# Tuning a minibinder against a Streptomyces glutaredoxin-like protein

The target is a glutaredoxin-like protein from Streptomyces, possibly one domain of it: MQGTLTMYSTTWCGYCRRLKSQLDREGISYVEINIEEDPQSAAFVEKANNGNQTVPTVLVVPPNGGENIVMTNPSLAQVKQALAI

The starting design was a 70-residue minibinder: SLYSLSKKRRRLFLKLFRAFRKHGLAGQFGSMIKREVEDLLRNKFGFSEKEIESVVENYNEFFDVMVEMQ

Computed backbone of the complex, before any changes:
């Protein structure tokens, strides 16, 4: 089973833009959720970030059945490691 | 780079960068949502409304330069 990647973002986010560009260049698939349009996702991001809507926040479901991984503003390398790729 | 900005935008950028760095927030400019940046500039850093509008308008360029300077 391949891992899955969800990015919680906004349209006004420099690090979101950079991470998306890096993922796209390497052909890494992800689902993007704009937290400005999804209050439940904004609440999730706040909970993961000590009450702040810090973006990007990334959720990885790893390929080998391990626990889900939530990362705040990760590097491409950190995302790839979590995805085991 | 810093010198790709016009003189007016370069002066504003340096004010922004120094304010973020002074408060230990330099790495966070690109990960804050727009409203949080606006509130921080207005309420903590004392930027004028005209300055805030300009930061918002030039966000992508300012972010790119800020990352290069870190």
């Amino acid at each position: 089973m391949q891992g899955t990647l969800t990015m919680y973002s906004t349209t006004w986010c420099g690090y979101c833009r950079r991470l998306k560009s890096q993922l796209d260049r390497e052909g890494i698939s992800y689902v993007e959720i704009n937290i400005e349009e999804d209050p439940q996702s904004a609440a999730f991001v706040e909970k993961a970030n000590n009450g702040n809507q810090t973006v990007p926040t990334v959720l990885v479901v790893p390929p080998n059945g391990g626990e889900n991984i939530v990362m705040t503003n990760p590097s491409l390398a950190q995302v790839k490691q979590a995805l085991a790729i | 780079s810093l010198y790709s900005l016009s003189k007016k935008r370069r002066r504003l950028f340096l004010k922004l960068f120094r304010a973020f760095r002074k408060h230990g927030l330099a790495g966070q400019f690109g990960s804050m949502i727009k409203r949080e940046v606006e509130d921080l500039l207005r309420n903590k850093f004392g930027f004028s409304e005209k300055e805030i509008e300009s930061v918002v308008e030039n966000y992508n360029e300012f972010f790119d330069v800020m990352v290069e300077m870190q």

The site combines a helical stretch of the target (G14, Y15, R17 and R18) with loop residues (T10, W12, C13, I35, Q53, T54, V55 and N73). The starting binder met it with a loop containing G30, S31 and I33, with K34 and V37 on helix 2, and with Y59, N60, F63, D64 and V67 on helix 3.

Every structure and every effect on binding here is a computational prediction, not a measurement. Each design added a mutation to the running best, which at first was the starting design.

## Design 1: F63Y

Relative to the running best, F63Y was predicted to make a much poorer binder. On binder helix 3, F63 had rested against target G14, Y15 and R18. Tyrosine adds only a hydroxyl, which may be hard to accommodate in a snug spot. The mutant could not be placed on the target with confidence, so its contacts offered no explanation.

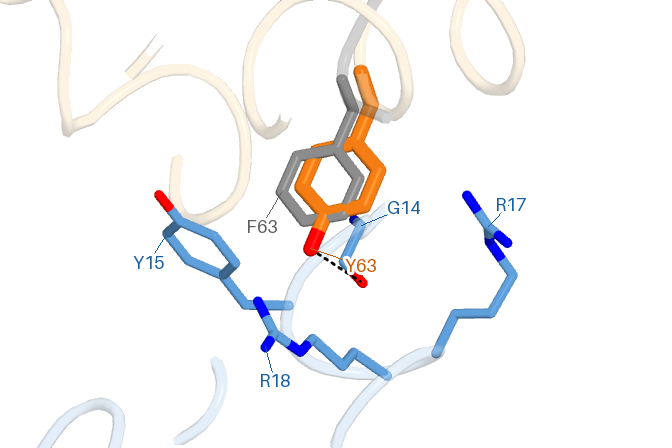
F63Y near target G14, Y15, R17 and R18, with the old side chain in gray, the new one in orange and target residues in blue. Here and below, any dashes link polar atoms that lie close in one sampled model; only those that persist from model to model count as bonds in the text.

## Design 2: S31T

With S31T, predicted affinity stayed about the same. This binder loop residue kept its backbone hydrogen bond to the backbone of target V55, and threonine added contact with target Y15 and N73. Meanwhile, binder G30 lost its backbone bonds to target G14 and Y15. The gains and losses may have canceled, and serine stayed.

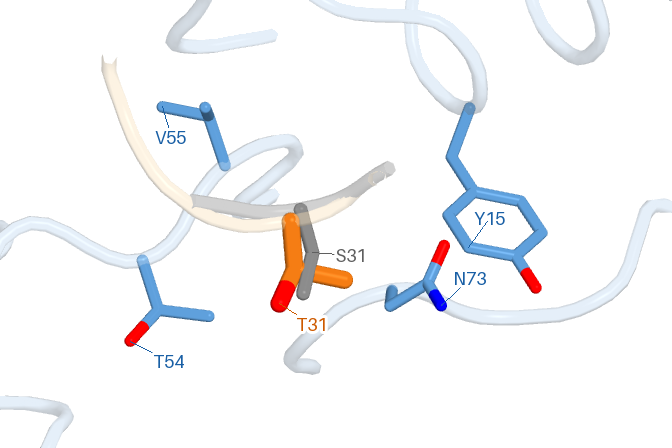
S31T with target Y15, T54, V55 and N73.

## Design 3: V37M

For V37M, the computed call was weaker binding. Valine on binder helix 2 lay against target W12, and so did methionine, so the contacts alone did not explain the drop. A short, branched side chain may fit the indole ring better than a long, flexible one.

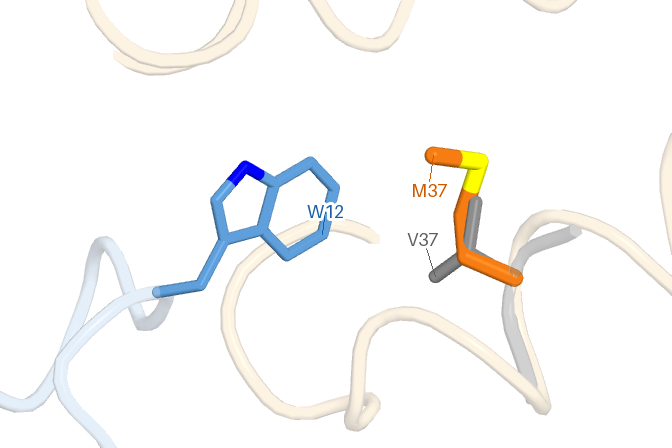
V37M beside target W12.

## Design 4: D64Q

D64Q gave a poorer predicted binder than the running best. D64, on binder helix 3, had formed a salt bridge with target R17, whereas neutral glutamine found no lasting partner. Binder N60 also lost contact with R17, and binder F63 with target R18. The charge pair probably helped hold this part of the helix against the target's arginines.

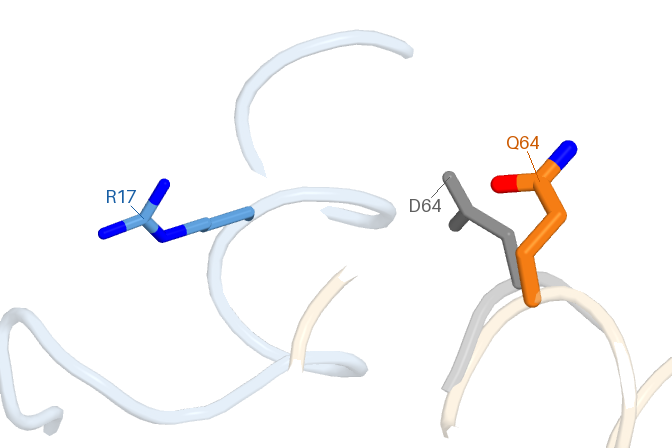
D64Q beside target R17.

## Design 5: E36D

With E36D, affinity was expected to increase. This residue on binder helix 2 only grazed target Q53, both before and after, so the contacts did not account for the gain. Aspartate keeps the negative charge on a shorter side chain and may have subtly altered the start of the helix. This design became the running best, and E36D was carried forward.

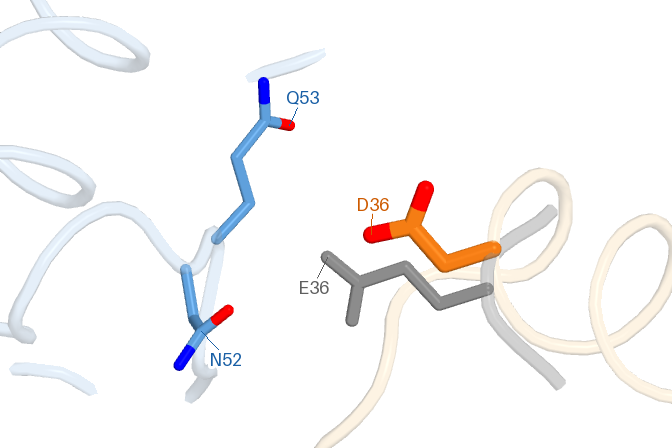
E36D near target N52 and Q53.

## Design 6: G30F

The call for G30F was much weaker predicted binding. In the binder loop, G30 had made backbone-to-backbone hydrogen bonds with target G14 and Y15. Phenylalanine leaned on Y15 but lost those bonds, while binder S31 gained a hydrogen bond to target N73. Glycine, having no side chain, probably let the loop approach the target helix more closely.

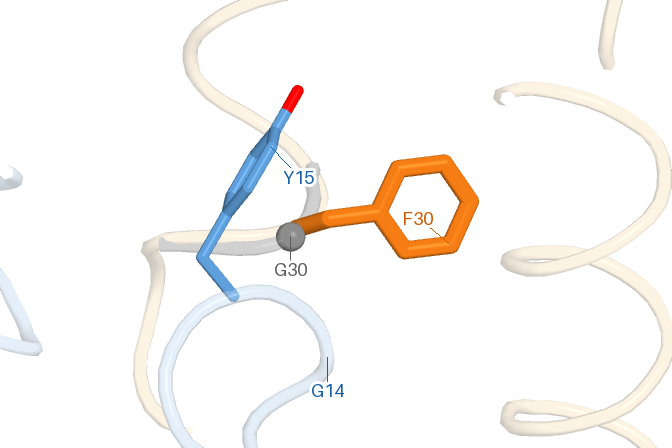
G30F with target G14 and Y15.

## Design 7: K34E

Compared with the running best, K34E was modelled as a poorer binder. Both lysine and glutamate on binder helix 2 touched target W12, so no lost contact explained it. Lysine does offer a longer hydrocarbon stem and a positive charge, both of which generally suit an electron-rich indole better than a carboxylate does.

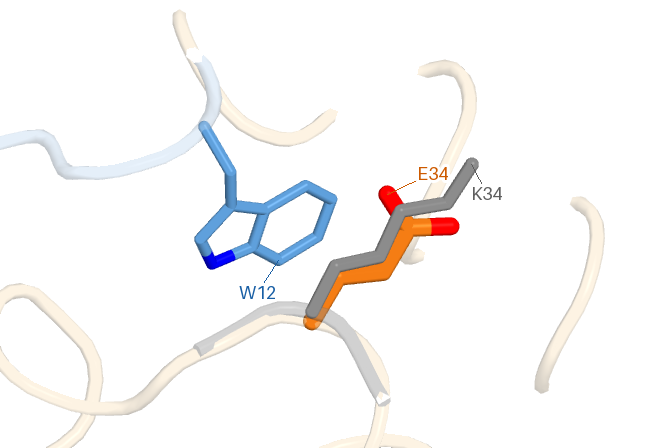
K34E beside target W12.

## Design 8: G30N

With G30N, predicted affinity fell sharply. Like phenylalanine, asparagine touched target Y15 and gave up the backbone bonds to target G14 and Y15, while binder F29 gained contact with target W12. Such different side chains faring alike suggested that this loop position had little room for any. S31T had lost the same bonds with no net penalty, so crowding or loop shape probably contributed too.

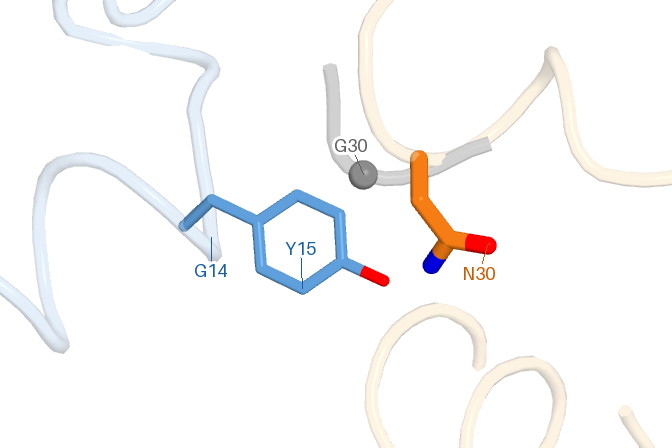
G30N with target G14 and Y15.

## Design 9: R35S

For R35S, computed binding was essentially unchanged. R35, on binder helix 2, had only brushed target Q53, and serine made no persistent contact. Losing a long, charged side chain with so little effect suggested that it contributed little to the interface. The mutation was not kept.

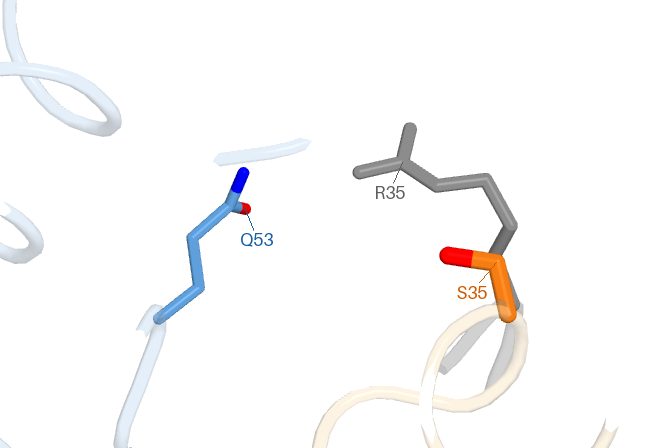
R35S near target Q53.

## Design 10: F63Y

F63Y, this time alongside E36D, was again predicted to make a much poorer binder. The tyrosine on helix 3 touched target G14 and Y15 and hydrogen-bonded to the G14 backbone, but lacked phenylalanine's contact with target R18. Binder G27 gained a backbone hydrogen bond to Y15, and binder S31 came against that ring too. The hydroxyl may have forced a less favorable fit despite these additions.

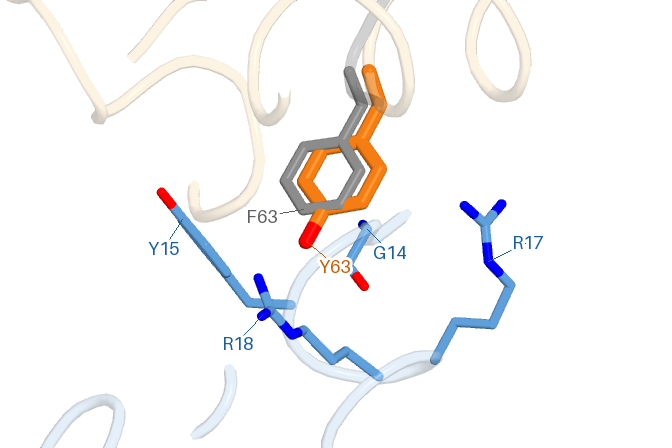
F63Y with target G14, Y15, R17 and R18.

## Design 11: Y59F

With Y59F, affinity was expected to drop steeply. Y59, on binder helix 3, had nestled against target W12, C13 and G14 and hydrogen-bonded to the G14 backbone. Phenylalanine kept the packing but could not make the bond, which pointed to the hydroxyl as an anchor. The same group that was unwelcome at binder position 63 appeared valuable here.

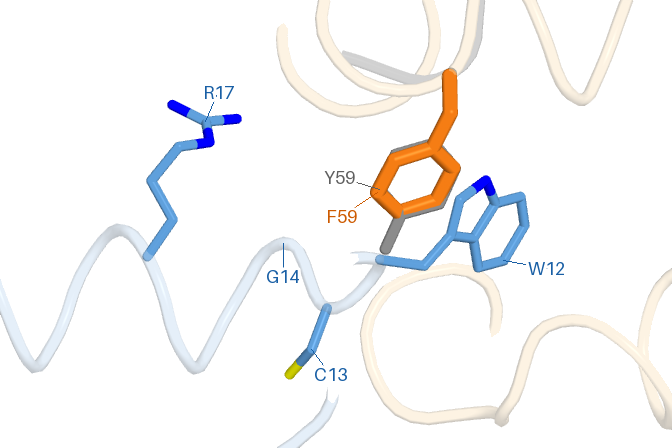
Y59F with target W12, C13, G14 and R17.

## Design 12: I33P

The prediction for I33P was greatly weakened binding. Isoleucine, in the binder loop just before helix 2, sat against target Q53, as did proline, so the contacts left the result unexplained. Proline restricts the backbone and removes its amide hydrogen, which may have strained a loop that binds largely through its main chain.

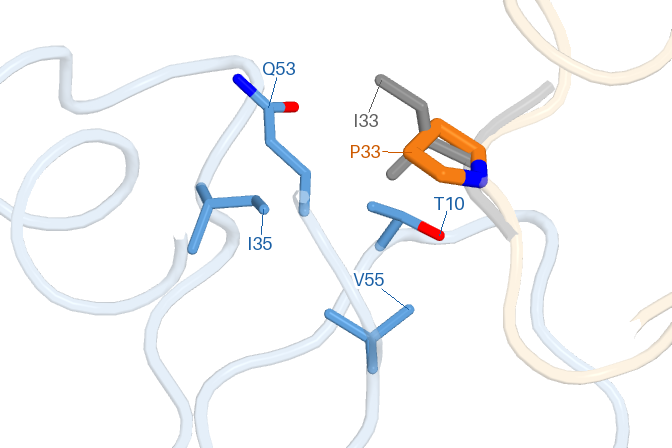
I33P with target T10, I35, Q53 and V55.

## Design 13: V37G

Relative to the running best, V37G made a far poorer predicted binder. Glycine hardly reached target W12, which valine had covered. Binder F29 and M32 picked up contact with W12, and the M32 backbone bonded to target T10, but this apparently did not compensate. Glycine probably left a gap beside the indole and may also have loosened helix 2.

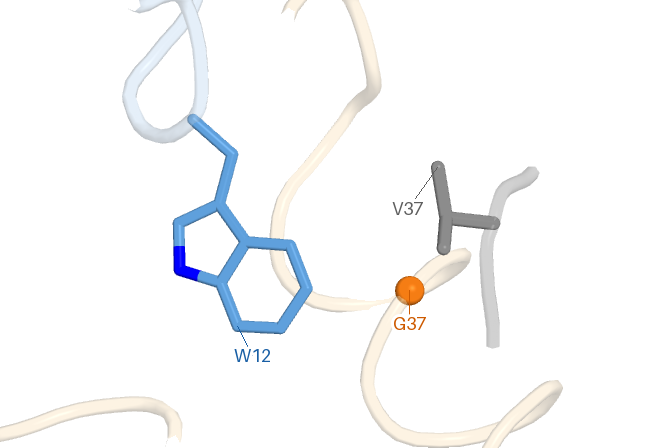
V37G beside target W12.

## Design 14: S31A

With S31A, expected affinity held roughly steady. Alanine kept the binder loop's backbone bond to target V55 and added contact with target Y15. With serine, threonine and alanine all comparable, the main chain seemed to matter more here than the choice of small side chain. Serine was retained.

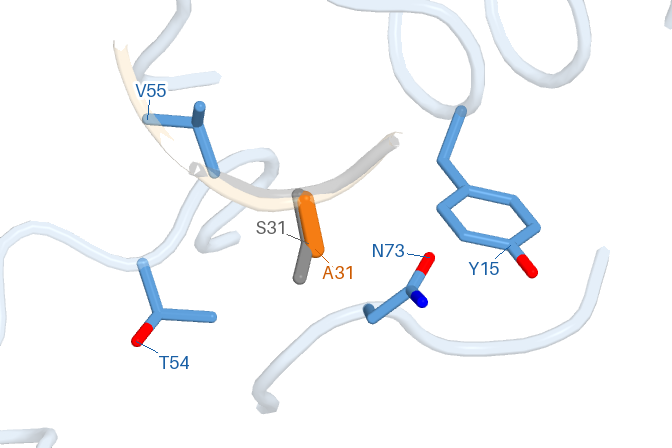
S31A with target Y15, T54, V55 and N73.

## Design 15: V67Y

For V67Y, the computed call was improved binding. Late in binder helix 3, valine had touched only target Y15. Tyrosine lay against both Y15 and target R18 and hydrogen-bonded to R18, so its longer reach and polar tip plausibly suited this aromatic and charged patch.

Binder G27 also gained a backbone hydrogen bond to Y15, and binder S31 gained contact with it. Both had appeared in design 10 as well, so they were no guarantee of improvement. V67Y joined E36D in the new running best.

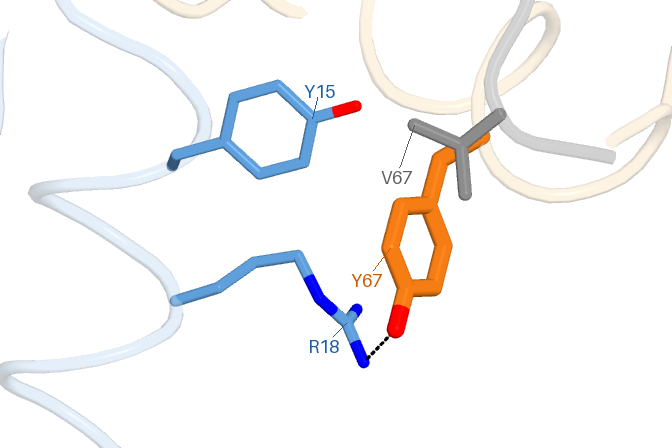
V67Y with target Y15 and R18.

## Design 16: V37Q

V37Q was predicted to bind much more poorly than the running best. Glutamine on helix 2 did not maintain valine's contact with target W12, and binder V56 touched the ring instead. Together with methionine and glycine, this suggested that the position called for a compact, nonpolar side chain.

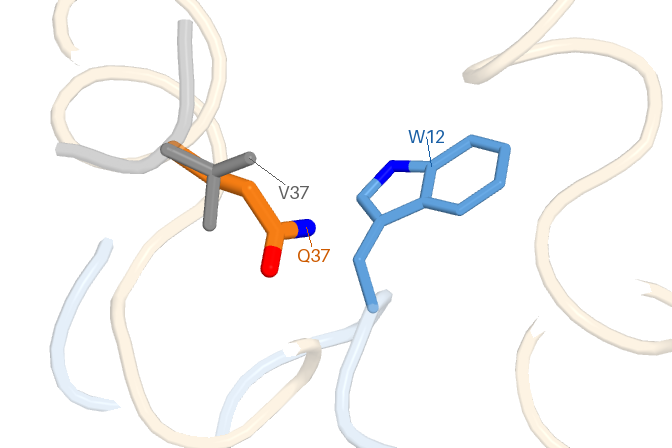
V37Q beside target W12.

## The overall best

The overall best was design 15, E36D+V67Y, which was predicted to bind far better than the start through a confidently modelled interface. It retained the starting contacts and added those of Y67, G27 and S31 described above. In its final model, binder F29 also met target W12, binder I33 reached target T10, and binder Q70 hydrogen-bonded to target Y15.

Its sequence: SLYSLSKKRRRLFLKLFRAFRKHGLAGQFGSMIKRDVEDLLRNKFGFSEKEIESVVENYNEFFDVMYEMQ

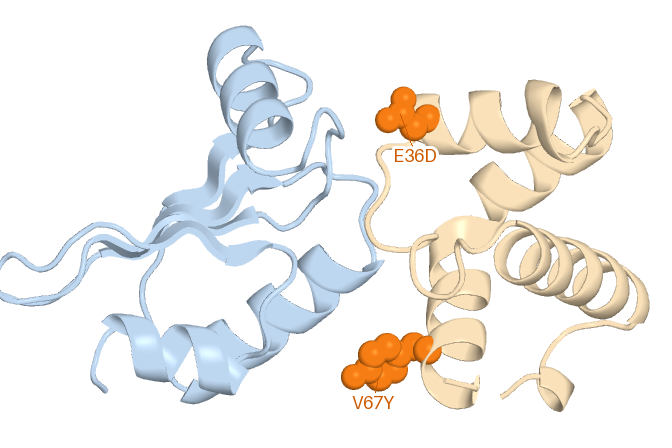
The final complex, with the target in pale blue, the binder in pale orange and side chains that differ from the start as orange spheres.

## What this target wants

The predictions favor a binder that wraps target W12 and fits closely along target G14, Y15, R17 and R18. Beside W12, they favor compact, nonpolar valine at binder position 37 and lysine over glutamate at 34.

On binder helix 3, they favor tyrosine at 59 to bond with the G14 backbone, plain phenylalanine at 63, negatively charged aspartate at 64 to pair with R17, and tyrosine at 67 to span Y15 and R18. In the binder loop, they favor glycine at 30 and isoleucine over proline at 33, while 31 accepts several small residues as its backbone pairs with target V55. At the edge, binder position 35 tolerates serine, and aspartate is preferred at 36 for reasons the contacts do not reveal.

The changes predicted to be worth avoiding are a side chain at 30, a charge reversal at 34, a longer, polar or missing side chain at 37, loss of the hydroxyl at 59, an added hydroxyl at 63 and loss of the charge at 64.